A nanobody against a bacterial MoaD/ThiS family protein

The surface this nanobody covered took in a short helix, neighboring strands and loops, and the C-terminal tail of its target, a bacterial MoaD/ThiS family protein. All structures and outcomes described here were computed, with each verdict on binding drawn from a predicted interface rather than a measurement.

Target sequence: MSAGTLAAGTPAAGLVRVTLPAALTEFTGGRSTVDVPGAPAPVGDILAALGAAHPGVRDRLITERGHLRPHVNIFVDGENIRFLSGLDTPVTDGAELVVLPAVSGG

Starting nanobody sequence: QVQLVESGGGLVQAGGSLTLSCVASGRTSSILAMGWFRQAPGKEREFVAAISNAYGVTNYADSVKGRFTISRDDAKNTVYLQMNSLKPEETAVYYCAAETLDPERGYILMYLYWGQGTQVTVSS

The two are predicted to dock like this:
Amino acid sequence: MSAGTLAAGTPAAGLVRVTLPAALTEFTGGRSTVDVPGAPAPVGDILAALGAAHPGVRDRLITERGHLRPHVNIFVDGENIRFLSGLDTPVTDGAELVVLPAVSGG
Amino acid sequence: QVQLVESGGGLVQAGGSLTLSCVASGRTSSILAMGWFRQAPGKEREFVAAISNAYGVTNYADSVKGRFTISRDDAKNTVYLQMNSLKPEETAVYYCAAETLDPERGYILMYLYWGQGTQVTVSS
Repeated sequence: MSAGTLAAGTPAAGLVRVTLPAALTEFTGGRSTVDVPGAPAPVGDILAALGAAHPGVRDRLITERGHLRPHVNIFVDGENIRFLSGLDTPVTDGAELVVLPAVSGG
Repeated sequence: QVQLVESGGGLVQAGGSLTLSCVASGRTSSILAMGWFRQAPGKEREFVAAISNAYGVTNYADSVKGRFTISRDDAKNTVYLQMNSLKPEETAVYYCAAETLDPERGYILMYLYWGQGTQVTVSS
């Protein structure tokens, strides 16, 4: 079977590989890494797509007001988005997102 | 396991300049970012500047933008804070802090490691 033949009519892959902490794998069928469509897009839109594909995950990352939860950190291609544009940080096709929990020292 | 030692504090006239240094040792490969914080008497500790380890991206408090510059020397595991056009209200103890990855837990320890601080006094 060749996915390349079927993909001839499919737009360029807009997938983002998202790595999740162990606490969230109960929402992904036990997978720590999932591919999410929608790139290129801001991080916030990728997280919305992640939540649509895996119900429950977005609520663990984003508050009701649309803000990233304080102890959640997201890296786009190795850089923490707090050094970039936060949830507005652009995510390119084929990028990697890594979601990690944090413990702060105050 | 990261130790941080600040140096370079002292007394300086308003409008003057001062360079702070922070040397990291121990498990420095785990460092994701280093930053400077300050605490003036009777005030809460506040963020000043940070630099990421991956790509050296810098971030500054609005109050210091254009006057302070954070930089690093990876070969010496040292981060610098160049402070120009200093104001008396910037008198404070300045702390270096590090954010690290805990590889056993997969957690980020956000500014859990701190130096002992260095006093900066800006006289009018």

Residues are numbered sequentially along each chain, without an antibody numbering scheme. In the starting model, the binder's Ala33 in CDR1 and several CDR2 residues gathered around Phe83 on the target's helix, while CDR2 also reached the target's Glu79. CDR3 ran alongside the target's tail and formed a salt bridge from its Glu99 to the target's Arg82. Each candidate was built from, and compared with, the best design so far, called the parent sequence.

Candidate 1. Let's talk about threonine in place of Ile108, in the binder's CDR3. It was predicted to hurt binding severely. The isoleucine had rested against the target's Asn73, Phe75, Leu100 and Ala102, with its backbone hydrogen-bonded to those of Pro101 and Val103. With threonine, no reliable arrangement of the complex emerged. A smaller, polar side chain probably covered this largely greasy patch too poorly to anchor the loop. The parent sequence kept isoleucine.

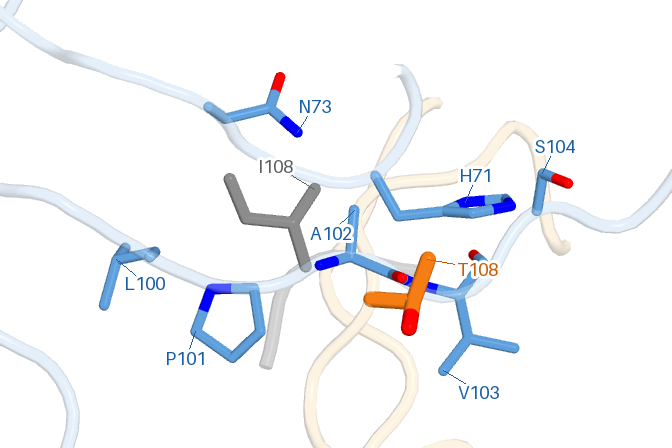
Threonine (orange) in place of Ile108 (gray), laid onto the parent's pose, with target residues in blue, including Asn73, Leu100 and Ala102. Each close-up shows one of several predicted models, with close polar atoms joined by dashes; the discussion ignores those that don't recur across predictions.

Candidate 2. With serine in place of Val57 in CDR2, predicted binding went up. Valine had only leaned on the target's Phe83, whereas serine kept that contact and added a hydrogen bond to the target's Glu79. A small hydroxyl-bearing residue seemed well suited to a spot between an aromatic ring and a carboxylate. This candidate became the parent sequence.

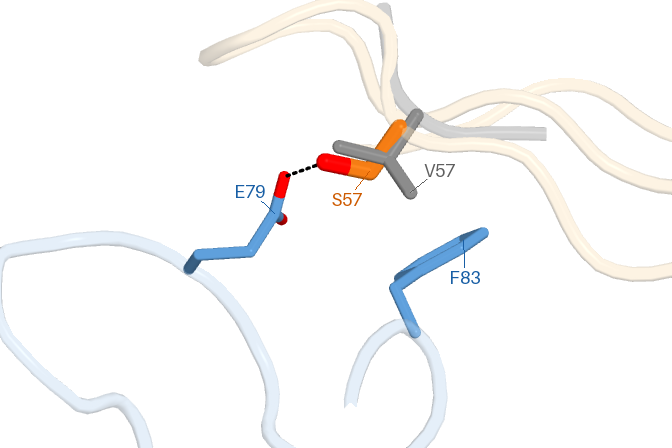
Serine in place of Val57, with the target's Glu79 and Phe83.

Candidate 3. Relative to the parent sequence, phenylalanine in place of Ala33, valine in place of Gly106 and tyrosine in place of Ile108 seemed to strongly disfavor complex formation in the prediction. Ala33 had touched the target's Phe83, Gly106 had grazed its Leu100 and Pro101, and Ile108 had occupied the patch around its Phe75. The variant could not be placed with confidence. All three side chains grew, so crowding was plausible, but none could be blamed individually. All were dropped.

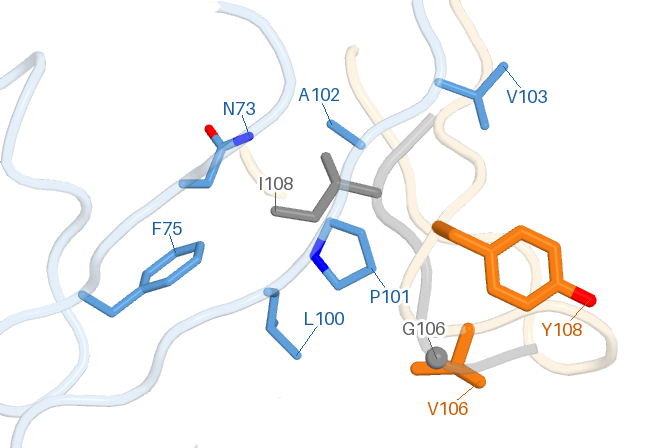
Tyrosine in place of Ile108 and valine in place of Gly106, laid onto the parent's pose near the target's Phe75, Leu100 and Pro101.

Candidate 4. With tryptophan in place of Asn59 in CDR2, the computed affinity was lower than that of the parent sequence. Asparagine had touched the target's Phe83 and hydrogen-bonded to the backbone of its Arg82. Tryptophan kept only the Phe83 contact. Its large ring system may have fitted awkwardly beside the helix, offering too little in exchange for the lost bond. Asparagine stayed.

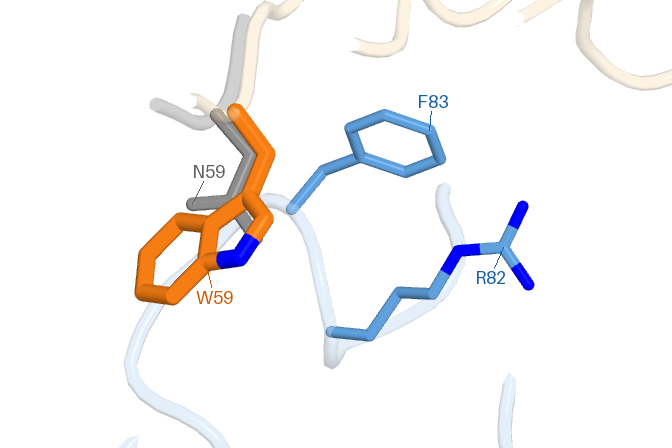
Tryptophan in place of Asn59, with the target's Arg82 and Phe83.

Candidate 5. Once valine in place of Ser57, asparagine in place of Gly106 and glycine in place of Met110 were introduced, the nanobody became a far weaker predicted binder. No dependable pose was found. Returning to valine removed the hydroxyl available to the target's Glu79. Met110 had lain against the target's Ala102 and made a backbone hydrogen bond with Val103, and glycine may have left this stretch of CDR3 too flexible. Gly106 had made only glancing contact. The effects could not be separated, and the parent sequence was retained.

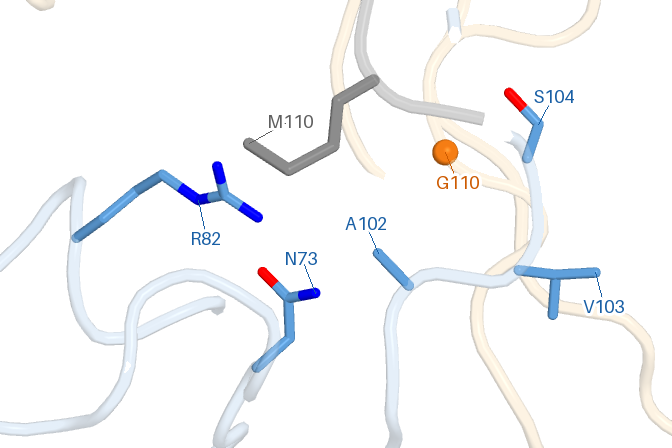
Glycine in place of Met110, with target residues including Ala102, Val103 and Ser104.

Candidate 6. In the variant with phenylalanine in place of Tyr55, asparagine in place of Gly106 and proline in place of Met110, the modelled interaction was strengthened. Phe55 gave up tyrosine's hydrogen bond to the backbone of the target's Asp77, but stayed against Glu79 and bonded to it through its own backbone. Asn106, like glycine, only brushed the target's Leu100 and Pro101. Pro110 kept the contact with the target's Ala102 but, having no amide hydrogen, lost the backbone bond to Val103. Proline may have compensated by stiffening CDR3, although the gain belonged to the set as a whole. All three entered the parent sequence.

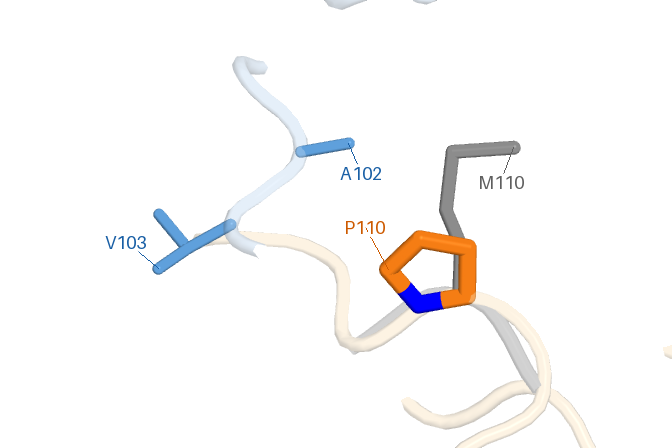
Proline in place of Met110, with the old binder laid onto the new pose beside the target's Ala102 and Val103.

Candidate 7. Next came isoleucine in place of Ser52, valine in place of Asn53 and glutamate in place of Tyr111. Together they were predicted to hurt binding badly, and the complex had no trustworthy pose. Of the original residues, only Ser52 had held steady contacts, hydrogen-bonding to the target's Glu79 and touching Phe83. Isoleucine had no hydroxyl to offer that carboxylate, which made it a reasonable suspect, though the other two could have altered the loops. None was kept.

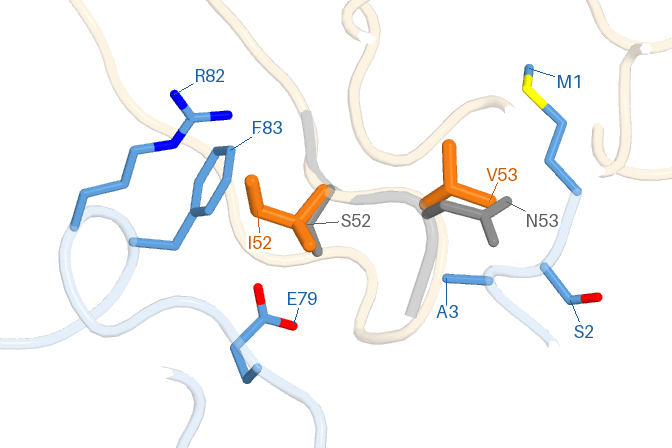
Isoleucine in place of Ser52 and valine in place of Asn53, laid onto the parent's pose near the target's Glu79, Arg82 and Phe83.

Candidate 8. When threonine in place of Ser52, isoleucine in place of Asn59 and tryptophan in place of Tyr111 were applied, expected binding rose. Threonine preserved the hydrogen bond to the target's Glu79 and the contact with Phe83, and also nestled against Glu79. Ile59 lost the bond to the target's Arg82 backbone but offered Phe83 a compact hydrophobic neighbor. Trp111, like the tyrosine, made no lasting contact. Nearby, the binder's Phe55 now reached the target's Gly78, and Ser57 pressed against Glu79. The trio seemed to seat CDR2 more snugly and was carried forward together.

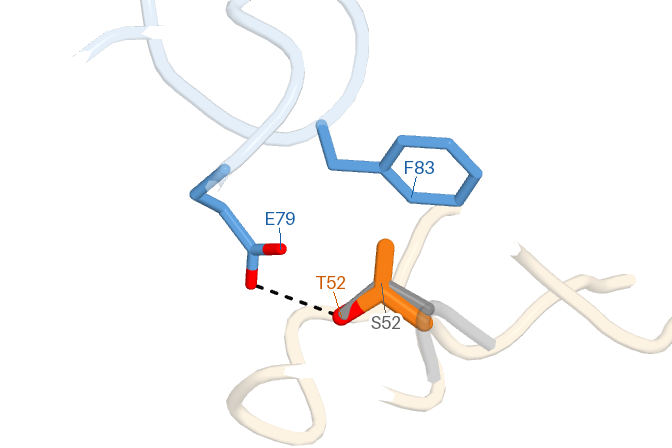
Threonine in place of Ser52, with the target's Glu79 and Phe83.

Candidate 9. Relative to the parent sequence, proline in place of the binder's Leu101 appeared to strongly disfavor the modelled complex. This CDR3 leucine had only skimmed the target's Leu100, so its contacts did not explain why the variant lacked a convincing pose. Proline's restricted backbone may have distorted the loop. Leucine remained.

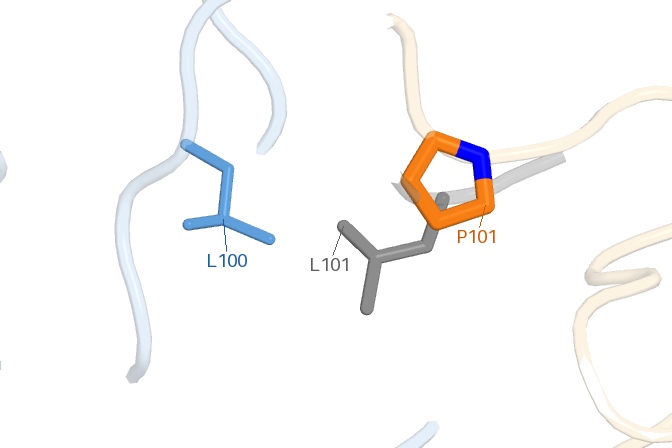
Proline in place of the binder's Leu101, laid onto the parent's pose beside the target's Leu100.

Candidate 10. With serine in place of Thr52, valine in place of Gly56 and isoleucine in place of Pro110, predicted affinity was much lower than the parent's. Serine still hydrogen-bonded to the target's Glu79, but both it and Ser57 lost their close packing there. Val56 lacked even glycine's faint contact with Glu79 and may have strained the CDR2 turn. Ile110 kept the contact with the target's Ala102 and gained backbone bonds to Val103 and Gly105, yet these did not rescue the combination. The parent sequence stood.

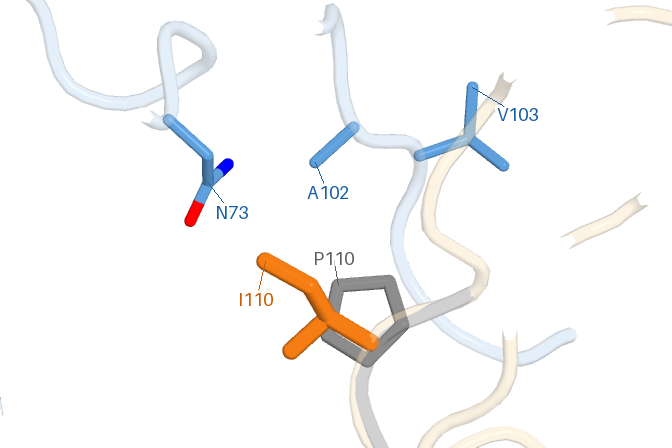
Isoleucine in place of Pro110, with the target's Asn73, Ala102 and Val103.

Candidate 11. Once phenylalanine in place of Ile59 was introduced, the design became a much weaker binder in the model. Both side chains touched the target's Phe83. The binder's Trp111 now reached Phe83 too, while Phe55 exchanged its contact with the target's Gly78 for a backbone hydrogen bond to Glu79. These shifts hardly accounted for so large a drop, but alongside the earlier tryptophan they suggested that aromatic bulk fitted poorly at position 59. Isoleucine was retained.

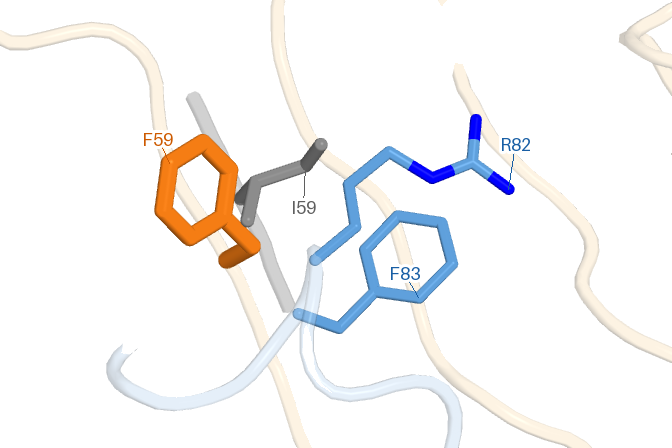
Phenylalanine in place of Ile59, with the target's Arg82 and Phe83.

Candidate 12. In the variant with leucine in place of Phe55, phenylalanine in place of Leu109 and phenylalanine in place of Leu112, the computed interaction was weakened. Leu55 still met the target's Glu79 but no longer reached Gly78. Phe109 made firmer contact with the target's Val103 than leucine had, while Phe112 lost leucine's contact with Gly105. The losses may have outweighed the gain, and the set was discarded.

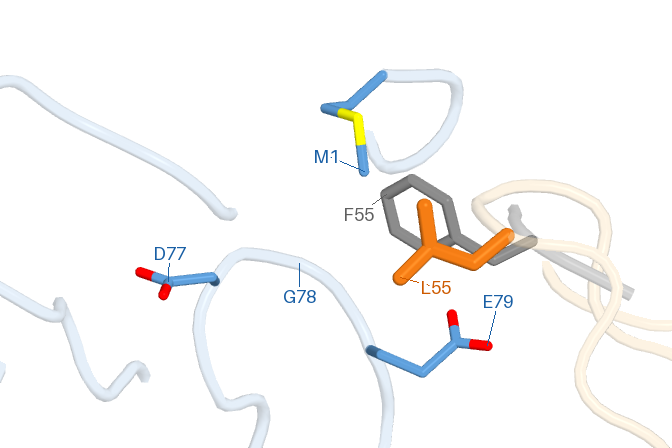
Leucine in place of Phe55, with the target's Asp77, Gly78 and Glu79.

Candidate 13. Consider isoleucine in place of Tyr107 in CDR3. It left predicted binding about the same. Tyrosine had lain across the target's Pro101 and Val103. Isoleucine touched only Val103, while the binder's Leu109 picked up a contact with the target's Gly106. The aromatic ring therefore seemed dispensable, but with no clear gain the parent sequence kept it.

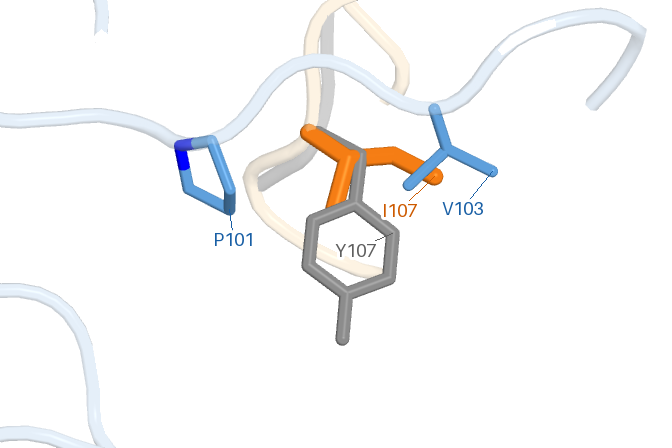
Isoleucine in place of Tyr107, with the target's Pro101 and Val103.

Candidate 14. With proline in place of Ser57, expected binding went down sharply. Serine had rested against the target's Glu79 and hydrogen-bonded to it through both side chain and backbone. Proline, with neither a hydroxyl nor an amide hydrogen, could donate neither bond and may also have bent CDR2. The prediction did not settle on a credible pose, and serine stayed.

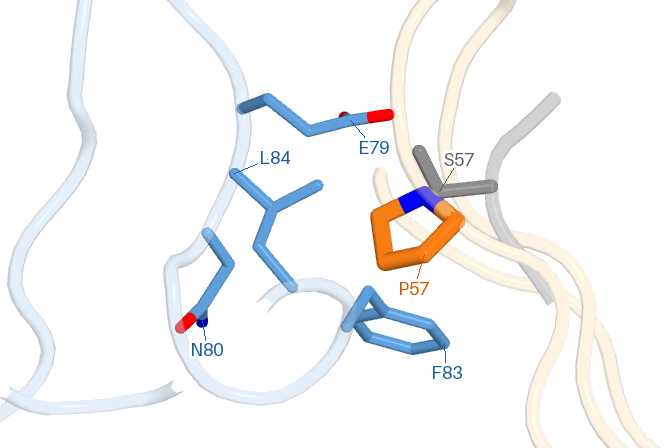
Proline in place of Ser57, laid onto the parent's pose near the target's Glu79 and Phe83.

Candidate 15. Relative to the parent sequence, phenylalanine in place of Ala33, methionine in place of Ile108 and tryptophan in place of Leu109 seemed to heavily disfavor the predicted complex. The nanobody adopted a different pose. Position 33 left the target's Phe83 for Thr19, Leu20, Pro21, Val98 and Leu100. Met108 retained none of isoleucine's steady contacts, and Trp109 lost leucine's light touch on the target's Val103. The larger residues may have been incompatible with the original fit, though none was tested alone. They were not adopted.

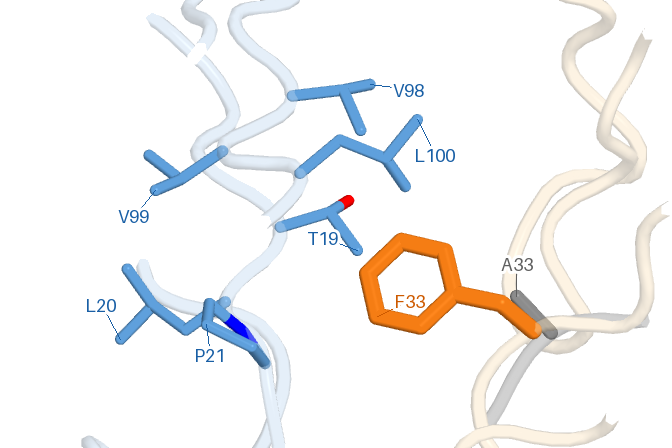
Phenylalanine in place of Ala33, with the old binder laid onto the new pose near the target's Thr19, Leu20, Pro21, Val98 and Leu100.

Candidate 16. With tryptophan in place of Tyr107, the modelled affinity was essentially that of the parent sequence. Tryptophan covered the target's Pro101 and Val103 just as tyrosine had. Taken with the isoleucine result, this suggested a position that accepted hydrophobic side chains of quite different shapes. Tyrosine was kept.

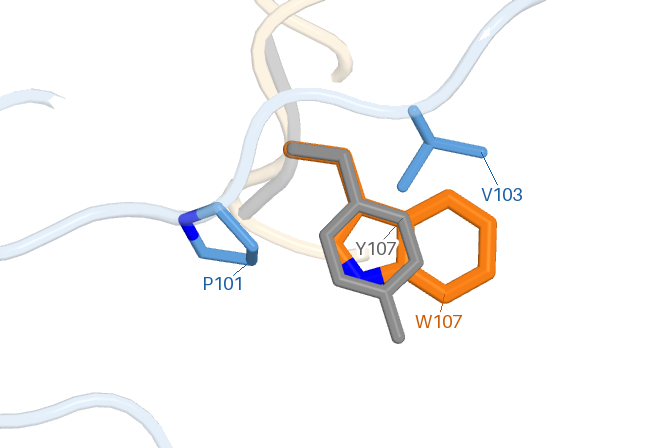
Tryptophan in place of Tyr107, with the target's Pro101 and Val103.

The best design overall was candidate 8, which had a confidently modelled interface and was predicted to bind far better than the starting nanobody. It carried Thr52, Phe55, Ser57 and Ile59 in CDR2, and Asn106, Pro110 and Trp111 in CDR3.

Final sequence: QVQLVESGGGLVQAGGSLTLSCVASGRTSSILAMGWFRQAPGKEREFVAAITNAFGSTIYADSVKGRFTISRDDAKNTVYLQMNSLKPEETAVYYCAAETLDPERNYILPWLYWGQGTQVTVSS

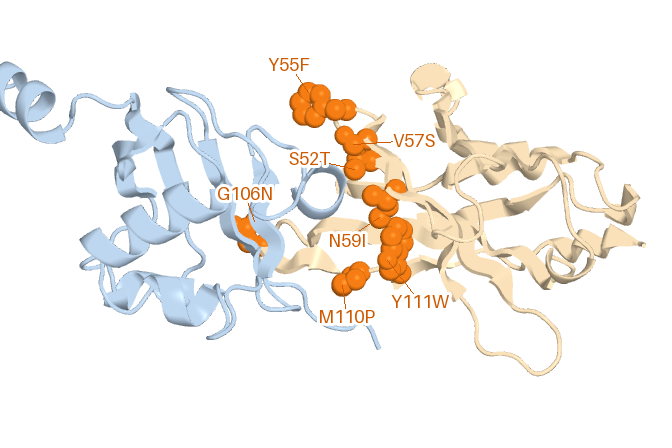
The whole final complex, with the target in pale blue, the binder in pale orange and the side chains that differ from the start as orange spheres.

On the target's helix and the loop before it, the predictions favored small hydroxyl-bearing residues at binder positions 52 and 57, where they could hydrogen-bond to the target's Glu79, with Phe55 lying over Gly78 and Glu79. The target's Phe83 was best surrounded by compact side chains, namely the binder's Ala33, Ala50, Thr52 and Ile59. The salt bridge from the binder's Glu99 to the target's Arg82 persisted, though it was never tested.

Along the target's strands and tail, the predictions favored keeping the binder's Ile108, with its side chain on the patch around Phe75 and Leu100 and its backbone paired with Pro101 and Val103. The binder's Pro110 and Leu112 covered the target's Ala102 and Gly105 in the best design, although neither was isolated, and position 107 tolerated several large hydrophobic residues. The clearest things to avoid were threonine at 108, aromatic rings at 59, and proline at 57 or 101. Phenylalanine at 33 and larger residues at 108 also fared poorly in the models, but only in combination with other substitutions.